Interviewer: The target is a STAS/SEC14 domain-containing protein from Tamlana, possibly one domain of it: MKFEDSSIYKELNPEKLVLPFGEFYLTDKFIVAEIYDGEHVDWSKIELLLTKIESFYKKNTKLAYISHRINDYSVNPQIWSHWENTFDFIVASAIVIYKSTTLMNASIEKVFANKSLKRCRSLEEGINWVNNLKEFA

The starting nanobody, numbered sequentially along its chain, is: QVQLQESGGGLVQAGGSLRLSCAASGSVVSIDIYGWYRQAPGKQRELVAVIDDELSDPADSVKGRFTISRDNAKNTVYLQMDSLRPEDTAVYYCNAQRLRGGIANYWGQGTQVTVSS

Here is the predicted structure of the unmutated complex.
């Protein structure tokens, strides 16, 4: 289900950022990302997204990124290492997976991530993991 | 070059169990991901389970019944298949991927699993 339809959404009342390739929800600790169906996520899209997100937060804020994969899209897996070399405010990521094709793609992506990356089977699992990160403690 | 050899397939009654093995040889240090796929007659090859250095994830269609594991000392990947159903009948293929230092994708020849009702 979409994040907007979740009970956690109502509780958090996040800021919503809409870009041509997706909808993004900004909370105090994490961002929920919902990319539109049929997109290809490349560096130019991620650079735009993270630059806009960084402007919403105080300097030195640390966040987690939750990729909520409710739609079918593709990701350049090298983005994970590229992002970590360019931006340091995202300290860990979760990928919420609903389909087997997404599972293989996320597993390939995890190979390129050097920071914590967890594959999750529900939005609740992803949020709980993020809320318990040692990087926040 | 990496070579993959599956074993452990066969005929089993519904509700039974099988353990598939995939022995990897050659330049195996470079492999980042192993996976098991299956292909039933007239269907597309589908992912069954995937494993990297630390974590294993089964596909939704077999979650709770199949478990992937690896023994790095033996360069072997296993698929434990429990509570087998006739719809699990397929050729099962081991897959290995190198993703760093040049992409490479290796497949075994496959092992037949037949589940009788």
């Amino acid at each position: 289900m979409k994040f907007e339809d979740s009970s956690i959404y109502k509780e958090l009342n996040p800021e919503k950022l809409v870009l041509p390739f997706g909808e993004f929800y900004l909370t105090d600790k994490f961002i929920v990302a919902e990319i539109y169906d049929g997109e290809h996520v490349d560096w130019s899209k991620i650079e735009l997204l993270l630059t806009k997100i960084e402007s919403f937060y105080k300097k030195n804020t640390k966040l987690a990124y939750i990729s909520h994969r409710i739609n079918d899209y593709s990701v350049n897996p090298q983005i994970w290492s590229h992002w970590e070399n360019t931006f340091d405010f995202i300290v860990a990521s979760a990928i919420v997976i609903y389909k087997s094709t997404t599972l293989m793609n996320a597993s390939i992506e995890k190979v390129f991530a050097n920071k914590s990356l967890k594959r999750c089977r529900s939005l609740e699992e992803g949020i709980n993991w993020v809320n318990n990160l040692k990087e926040f403690a | 070059q990496v070579q993959l050899q599956e074993s452990g397939g066969g005929l089993v009654q519904a509700g039974g169990s099988l353990r598939l093995s995939c022995a990897a040889s050659g330049s195996v240090v470079s492999i980042d991901i192993y996976g098991w796929y299956r292909q039933a007659p007239g269907k597309q090859r589908e992912l069954v389970a995937v494993i990297d250095d630390e974590l294993s994830d089964p596909a939704d269609s077999v979650k709770g019944r199949f478990t992937i594991s690896r023994d790095n000392a033996k360069n072997t990947v296993y698929l434990q298949m429990d509570s087998l159903r006739p719809e699990d009948t397929a050729v099962y293929y081991c897959n290995a991927q190198r993703l760093r230092g040049g992409i490479a994708n290796y497949w075994g020849q496959g092992t037949q699993v037949t589940v009788s009702s």

Designer: Every structure and every effect on binding here is computed rather than measured.

Interviewer: What happens when the first candidate changes the binder's proline 58 to leucine, in CDR2?

Designer: The starting design has no reliable placement on the target, so Pro58 has no known partner. The substitution is predicted to be harmful. The placement stays uncertain, leaving no contacts to explain why.

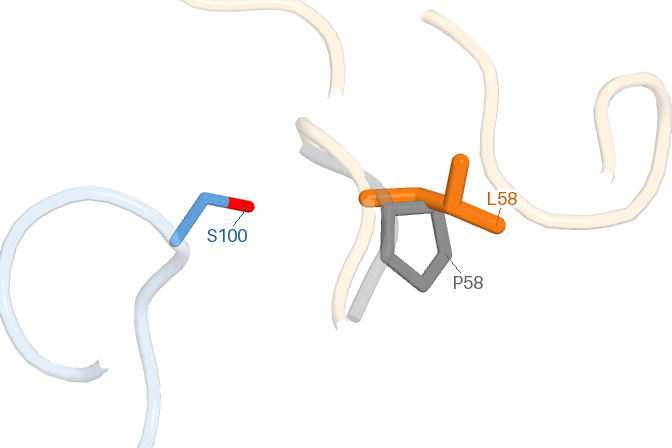
Proline 58 to leucine near the target's Ser100, with the old binder overlaid on the new pose, old side chain gray, new orange and target residues blue. Throughout, dashed lines are the polar contacts of just the one model drawn; a bond that most other predictions lack is treated as absent in the text.

Interviewer: What about isoleucine 33 to valine in CDR1, with leucine 55 to methionine and serine 56 to threonine in CDR2?

Designer: None of the three has established contacts. Computed binding goes down, and these conservative changes leave the pose unresolved. The starting design remains the incumbent.

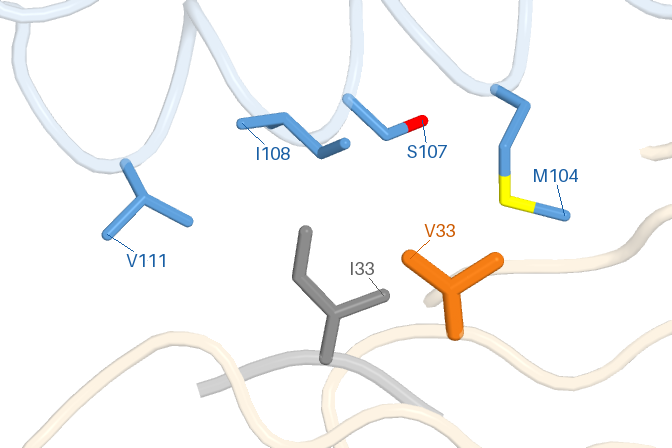
Isoleucine 33 to valine, with the target's Met104, Ser107, Ile108 and Val111.

Interviewer: Suppose proline 58 to leucine is paired with glutamine 97 to lysine, in CDR3.

Designer: Gln97, like Pro58, has no identifiable partner. The pair is expected to hurt and is dropped. Again there is no trustworthy complex to interpret.

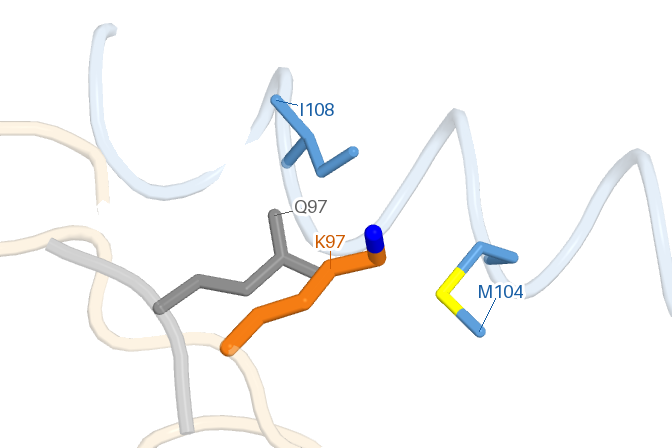
Glutamine 97 to lysine in the paired candidate, with the target's Met104 and Ile108.

Interviewer: And glutamine 97 to lysine alone?

Designer: From the same unplaced start, this candidate is predicted to bind better and becomes the incumbent. A definite pose appears, with Lys97 resting against Met104 and Ile108 on a target helix. Lysine's long hydrocarbon stem probably suits these greasy neighbours, and no salt bridge is seen for its charge.

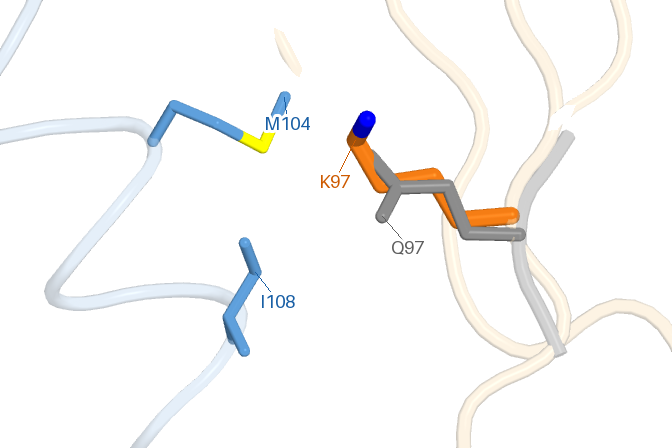
Glutamine 97 to lysine alone, with the target's Met104 and Ile108.

Interviewer: How do glutamate 54 to tryptophan and aspartate 57 to glutamate fare?

Designer: In CDR2, Glu54 forms a salt bridge with the target's Lys110. Asp57 pairs with the target's Arg119 and Arg121 and lies against its Leu103. Computed binding goes down sharply, and the pose becomes unreliable. Removing one acid and lengthening another may disrupt the charge pairing, though their effects cannot be separated.

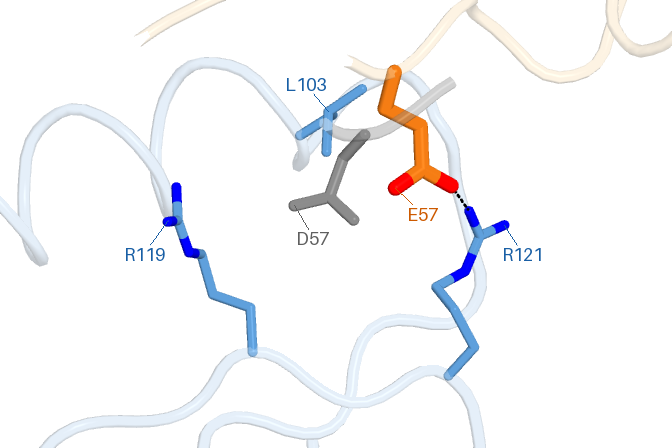
Aspartate 57 to glutamate, with the target's Leu103, Arg119 and Arg121.

Interviewer: Take aspartate 32 to tyrosine, aspartate 52 to glutamine and leucine 55 to tyrosine.

Designer: Asp32, in CDR1, sits against the target's Val111. Asp52, in CDR2, makes a salt bridge to the target's Arg119, while Leu55 grazes that arginine and Lys110. This is a far poorer predicted binder, with no dependable placement. All three side chains grow, so crowding is plausible.

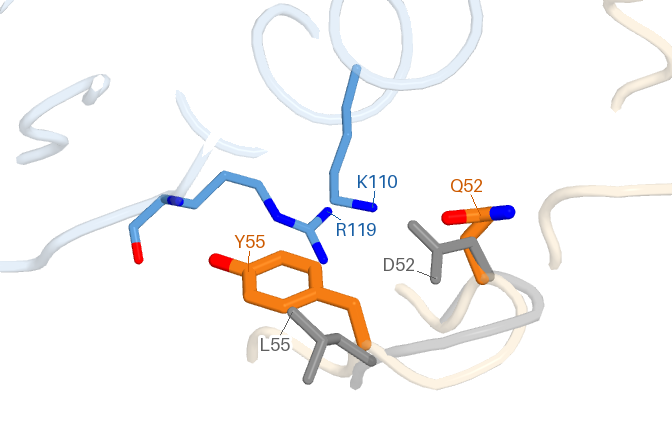
Aspartate 52 to glutamine and leucine 55 to tyrosine, overlaid on the incumbent's pose with the target's Lys110 and Arg119.

Interviewer: What of valine 50 to proline, aspartate 52 to phenylalanine and proline 58 to glutamine, all in CDR2?

Designer: Val50 nestles against the target's Leu103, Met104 and Ser107. Asp52 has its salt bridge, and Pro58's backbone hydrogen-bonds to the target's Arg121. The set is predicted to be very harmful, and the pose is no longer credible. Proline could distort the backbone at 50, or phenylalanine could be too bulky at 52.

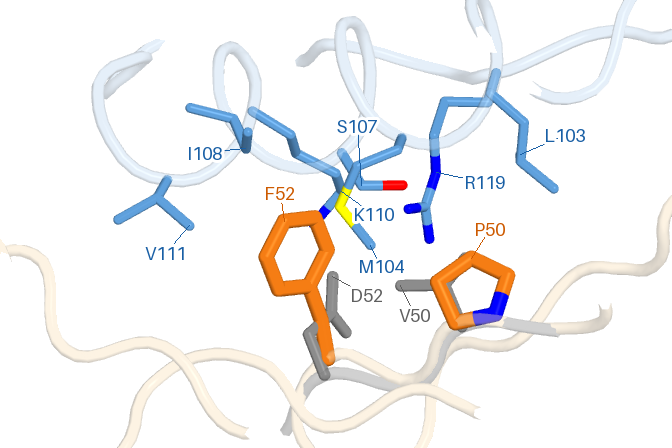
Valine 50 to proline and aspartate 52 to phenylalanine, overlaid on the incumbent's pose with target residues including Leu103, Met104, Ser107 and Arg119.

Interviewer: How about aspartate 32 to phenylalanine with proline 58 to leucine?

Designer: Asp32 touches the target's Val111, and Pro58 has that backbone hydrogen bond. Computed binding goes up, and both are carried forward. Phe32 covers the target's Ile108 and Val111, while Leu58 only brushes its Ser100.

The pose shifts. The binder's Leu47 gains contact with the target's Thr101, Val50 reaches Ser100, and Asp52 hydrogen-bonds to Ser107. The binder's Ile33 leaves the target's Ser107, Ile108 and Val111. Phe32 is all that separates this candidate from the earlier Leu58 and Lys97 pair, so the gain likely comes from an aromatic ring replacing a charge on a hydrophobic patch.

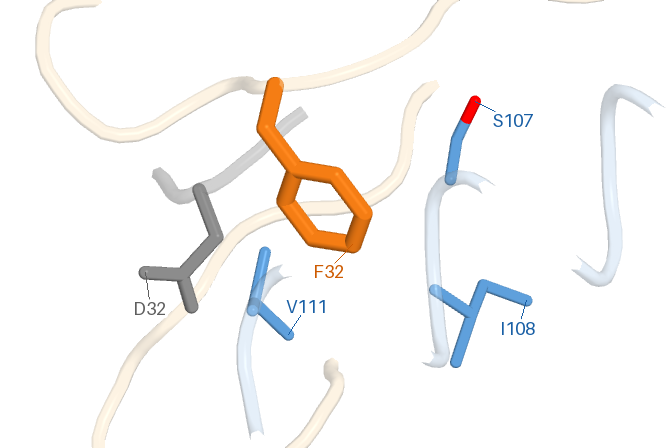
Aspartate 32 to phenylalanine, with the target's Ser107, Ile108 and Val111.

Interviewer: What follows from phenylalanine 32 to methionine, isoleucine 33 to leucine and aspartate 52 to isoleucine?

Designer: Phe32 covers the target's Ile108 and Val111, Ile33 meets its Met104, and Asp52 bonds with its Ser107 and Arg119. The candidate is predicted to bind much worse and cannot be placed reliably. All three replacements are hydrophobic, which suggests that greasiness without the matching shape is insufficient.

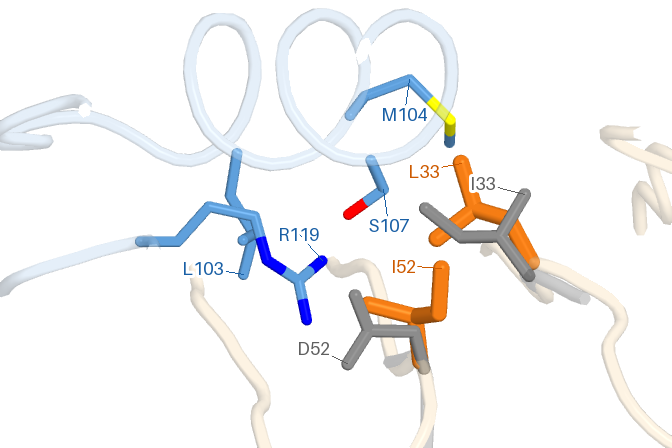
Aspartate 52 to isoleucine and isoleucine 33 to leucine, overlaid on the incumbent's pose with the target's Leu103, Met104, Ser107 and Arg119.

Interviewer: And valine 50 to asparagine with serine 56 to tyrosine?

Designer: Val50 now sits among the target's Ser100, Leu103 and Met104, and Ser56 skims its Leu103 and Arg121. These substitutions are expected to hurt badly, and the pose becomes doubtful. Asparagine may be too polar for that site, or tyrosine too large for serine's space.

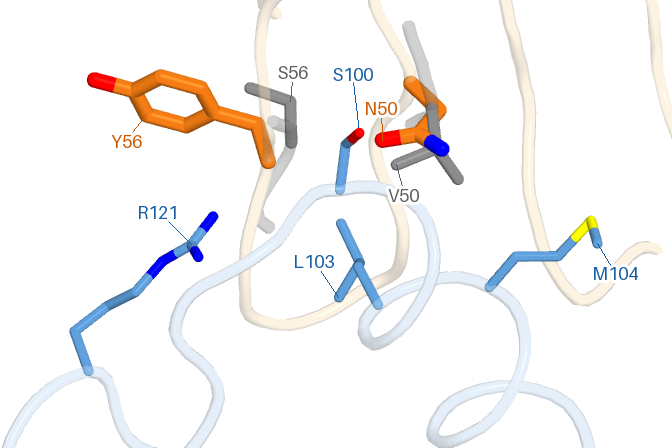
Valine 50 to asparagine and serine 56 to tyrosine, with the target's Ser100, Leu103, Met104 and Arg121.

Interviewer: Consider serine 56 to alanine with isoleucine 103 to valine.

Designer: Ser56 has only those light contacts, and the binder's Ile103, in CDR3, leans on the target's Phe112. Computed binding goes down steeply, with no convincing pose left. The contacts do not explain so large a response to such small trims.

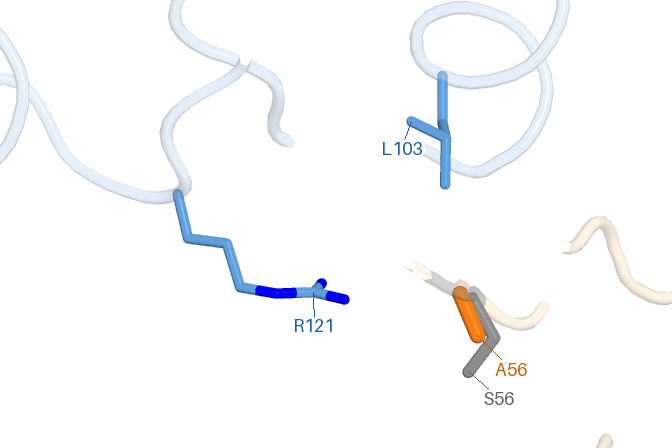
Serine 56 to alanine, with the target's Leu103 and Arg121.

Interviewer: What about valine 50 to serine and aspartate 57 to glutamine?

Designer: Val50 lies against the target's Ser100, Leu103 and Met104. Asp57 hydrogen-bonds to that serine's backbone and pairs with the target's Arg121. The result is a much poorer predicted binder of uncertain placement. Losing either the nonpolar contact or the acid could be responsible.

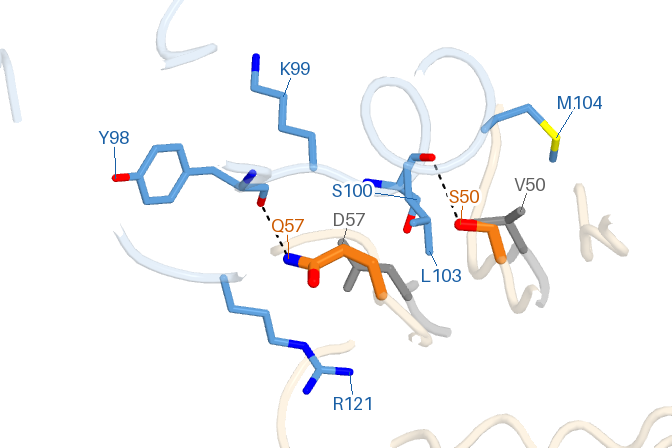
Aspartate 57 to glutamine and valine 50 to serine, with target residues including Ser100, Leu103, Met104 and Arg121.

Interviewer: How do isoleucine 33 to glutamate and aspartate 53 to glutamate compare with the incumbent?

Designer: Ile33 contacts the target's Met104, and Asp53, in CDR2, just reaches its Arg119. The pair is predicted to be strongly harmful, leaving the pose unsettled. Burying a charge beside methionine is a likely cost, although the longer acid at 53 may contribute.

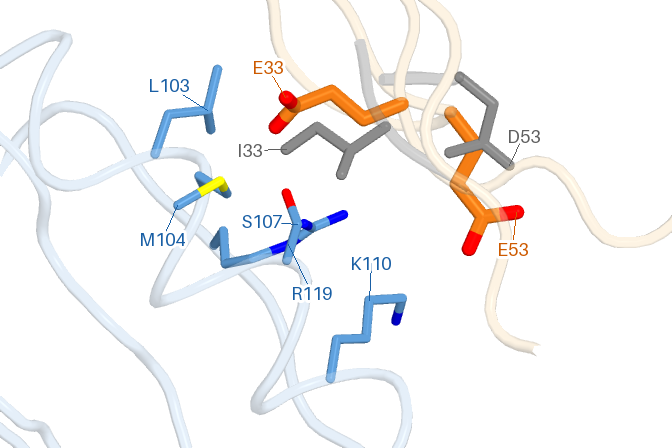
Isoleucine 33 to glutamate and aspartate 53 to glutamate, with target residues including Met104, Ser107 and Arg119.

Interviewer: Suppose the substitutions are isoleucine 33 to valine, aspartate 52 to threonine and isoleucine 103 to valine.

Designer: On the target, Ile33 touches Met104, Asp52 bonds with Ser107 and Arg119, and Ile103 meets Phe112. Together they are predicted to be helpful, giving a new incumbent. Val33 contacts both Met104 and Ser107, Thr52 rests against Arg119, and Val103 keeps Phe112. The binder's Leu55 also settles against the target's Arg121.

Compact side chains may allow a closer fit, though none earns individual credit. The salt bridge at 52 is evidently dispensable here, and tolerance of Val103 casts suspicion on Ala56 in the earlier pair.

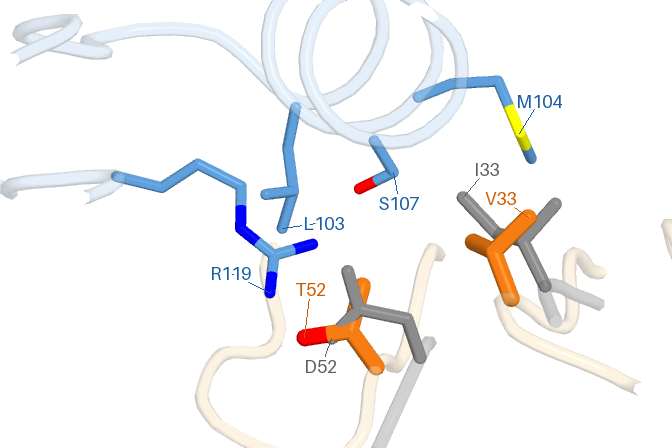
Aspartate 52 to threonine and isoleucine 33 to valine, with the target's Leu103, Met104, Ser107 and Arg119.

Interviewer: What happens with arginine 98 to valine and asparagine 105 to aspartate, in CDR3?

Designer: Neither binder residue touches the target consistently. The candidate is predicted to bind better, and both substitutions stay. The new residues make no lasting contact either, so the interface offers no explanation. An effect on loop shape or overall charge is possible.

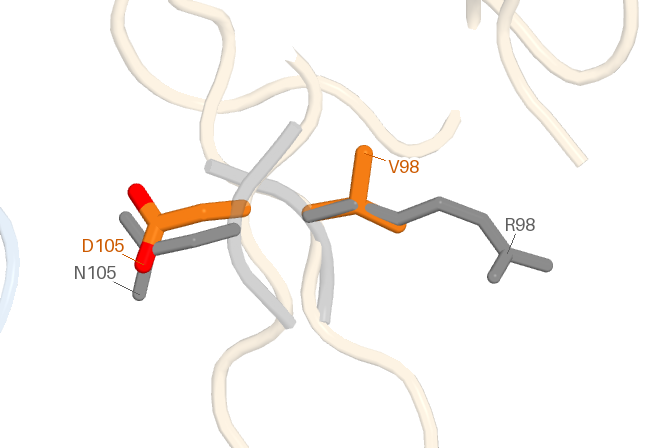
The binder's arginine 98 to valine and asparagine 105 to aspartate, with no target residue near enough to draw.

Interviewer: And leucine 58 to isoleucine?

Designer: Leu58 brushes the target's Ser100. The substitution is predicted to be harmless, with essentially no change, so the incumbent stays. Ile58 touches just as lightly, while the binder's Asp57 and Ala59 gain hydrogen bonds to Ser100. Extra bonds in a model need not improve predicted binding.

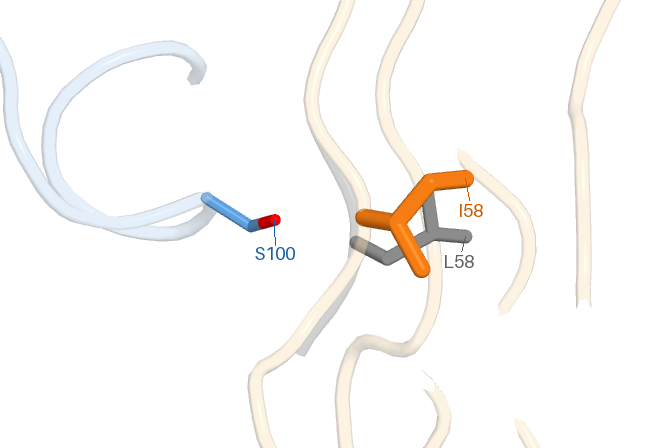
Leucine 58 to isoleucine, with the target's Ser100.

Interviewer: Which design comes out best overall?

Designer: The one carrying Phe32, Val33, Thr52, Leu58, Lys97, Val98, Val103 and Asp105. It has a confidently modelled interface and is predicted to bind far better than the start: QVQLQESGGGLVQAGGSLRLSCAASGSVVSIFVYGWYRQAPGKQRELVAVITDELSDLADSVKGRFTISRDNAKNTVYLQMDSLRPEDTAVYYCNAKVLRGGVADYWGQGTQVTVSS

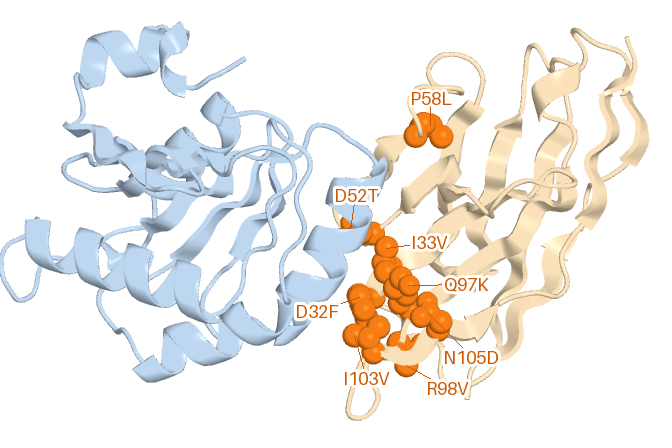
The final complex, with the target pale blue, the binder pale orange and side chains that differ from the start as orange spheres.

Interviewer: What does this target want from a binder?

Designer: The predictions favor nonpolar cover along its helical face. The best-supported choices are the binder's Lys97, against the target's Met104 and Ile108, and Phe32, over Ser107, Ile108 and Val111. Binder Val33, Val50 and the framework's Tyr37 and Leu47 surround the target's Met104, while binder Leu99 and Val103 meet the target's Val111 and Phe112 respectively.

In CDR2, they favor a compact threonine at 52 and acids at 53 and 54 facing the target's Arg119. Leu55 lies against the target's Leu103, Arg119 and Arg121, and Asp57 hydrogen-bonds to the backbone of its Ser100.

They disfavor a charge at binder position 33, polar residues or proline at 50, larger residues at 52, and replacing Glu54, Ser56 or Asp57. Those warnings all come from combined substitutions, so each is tentative.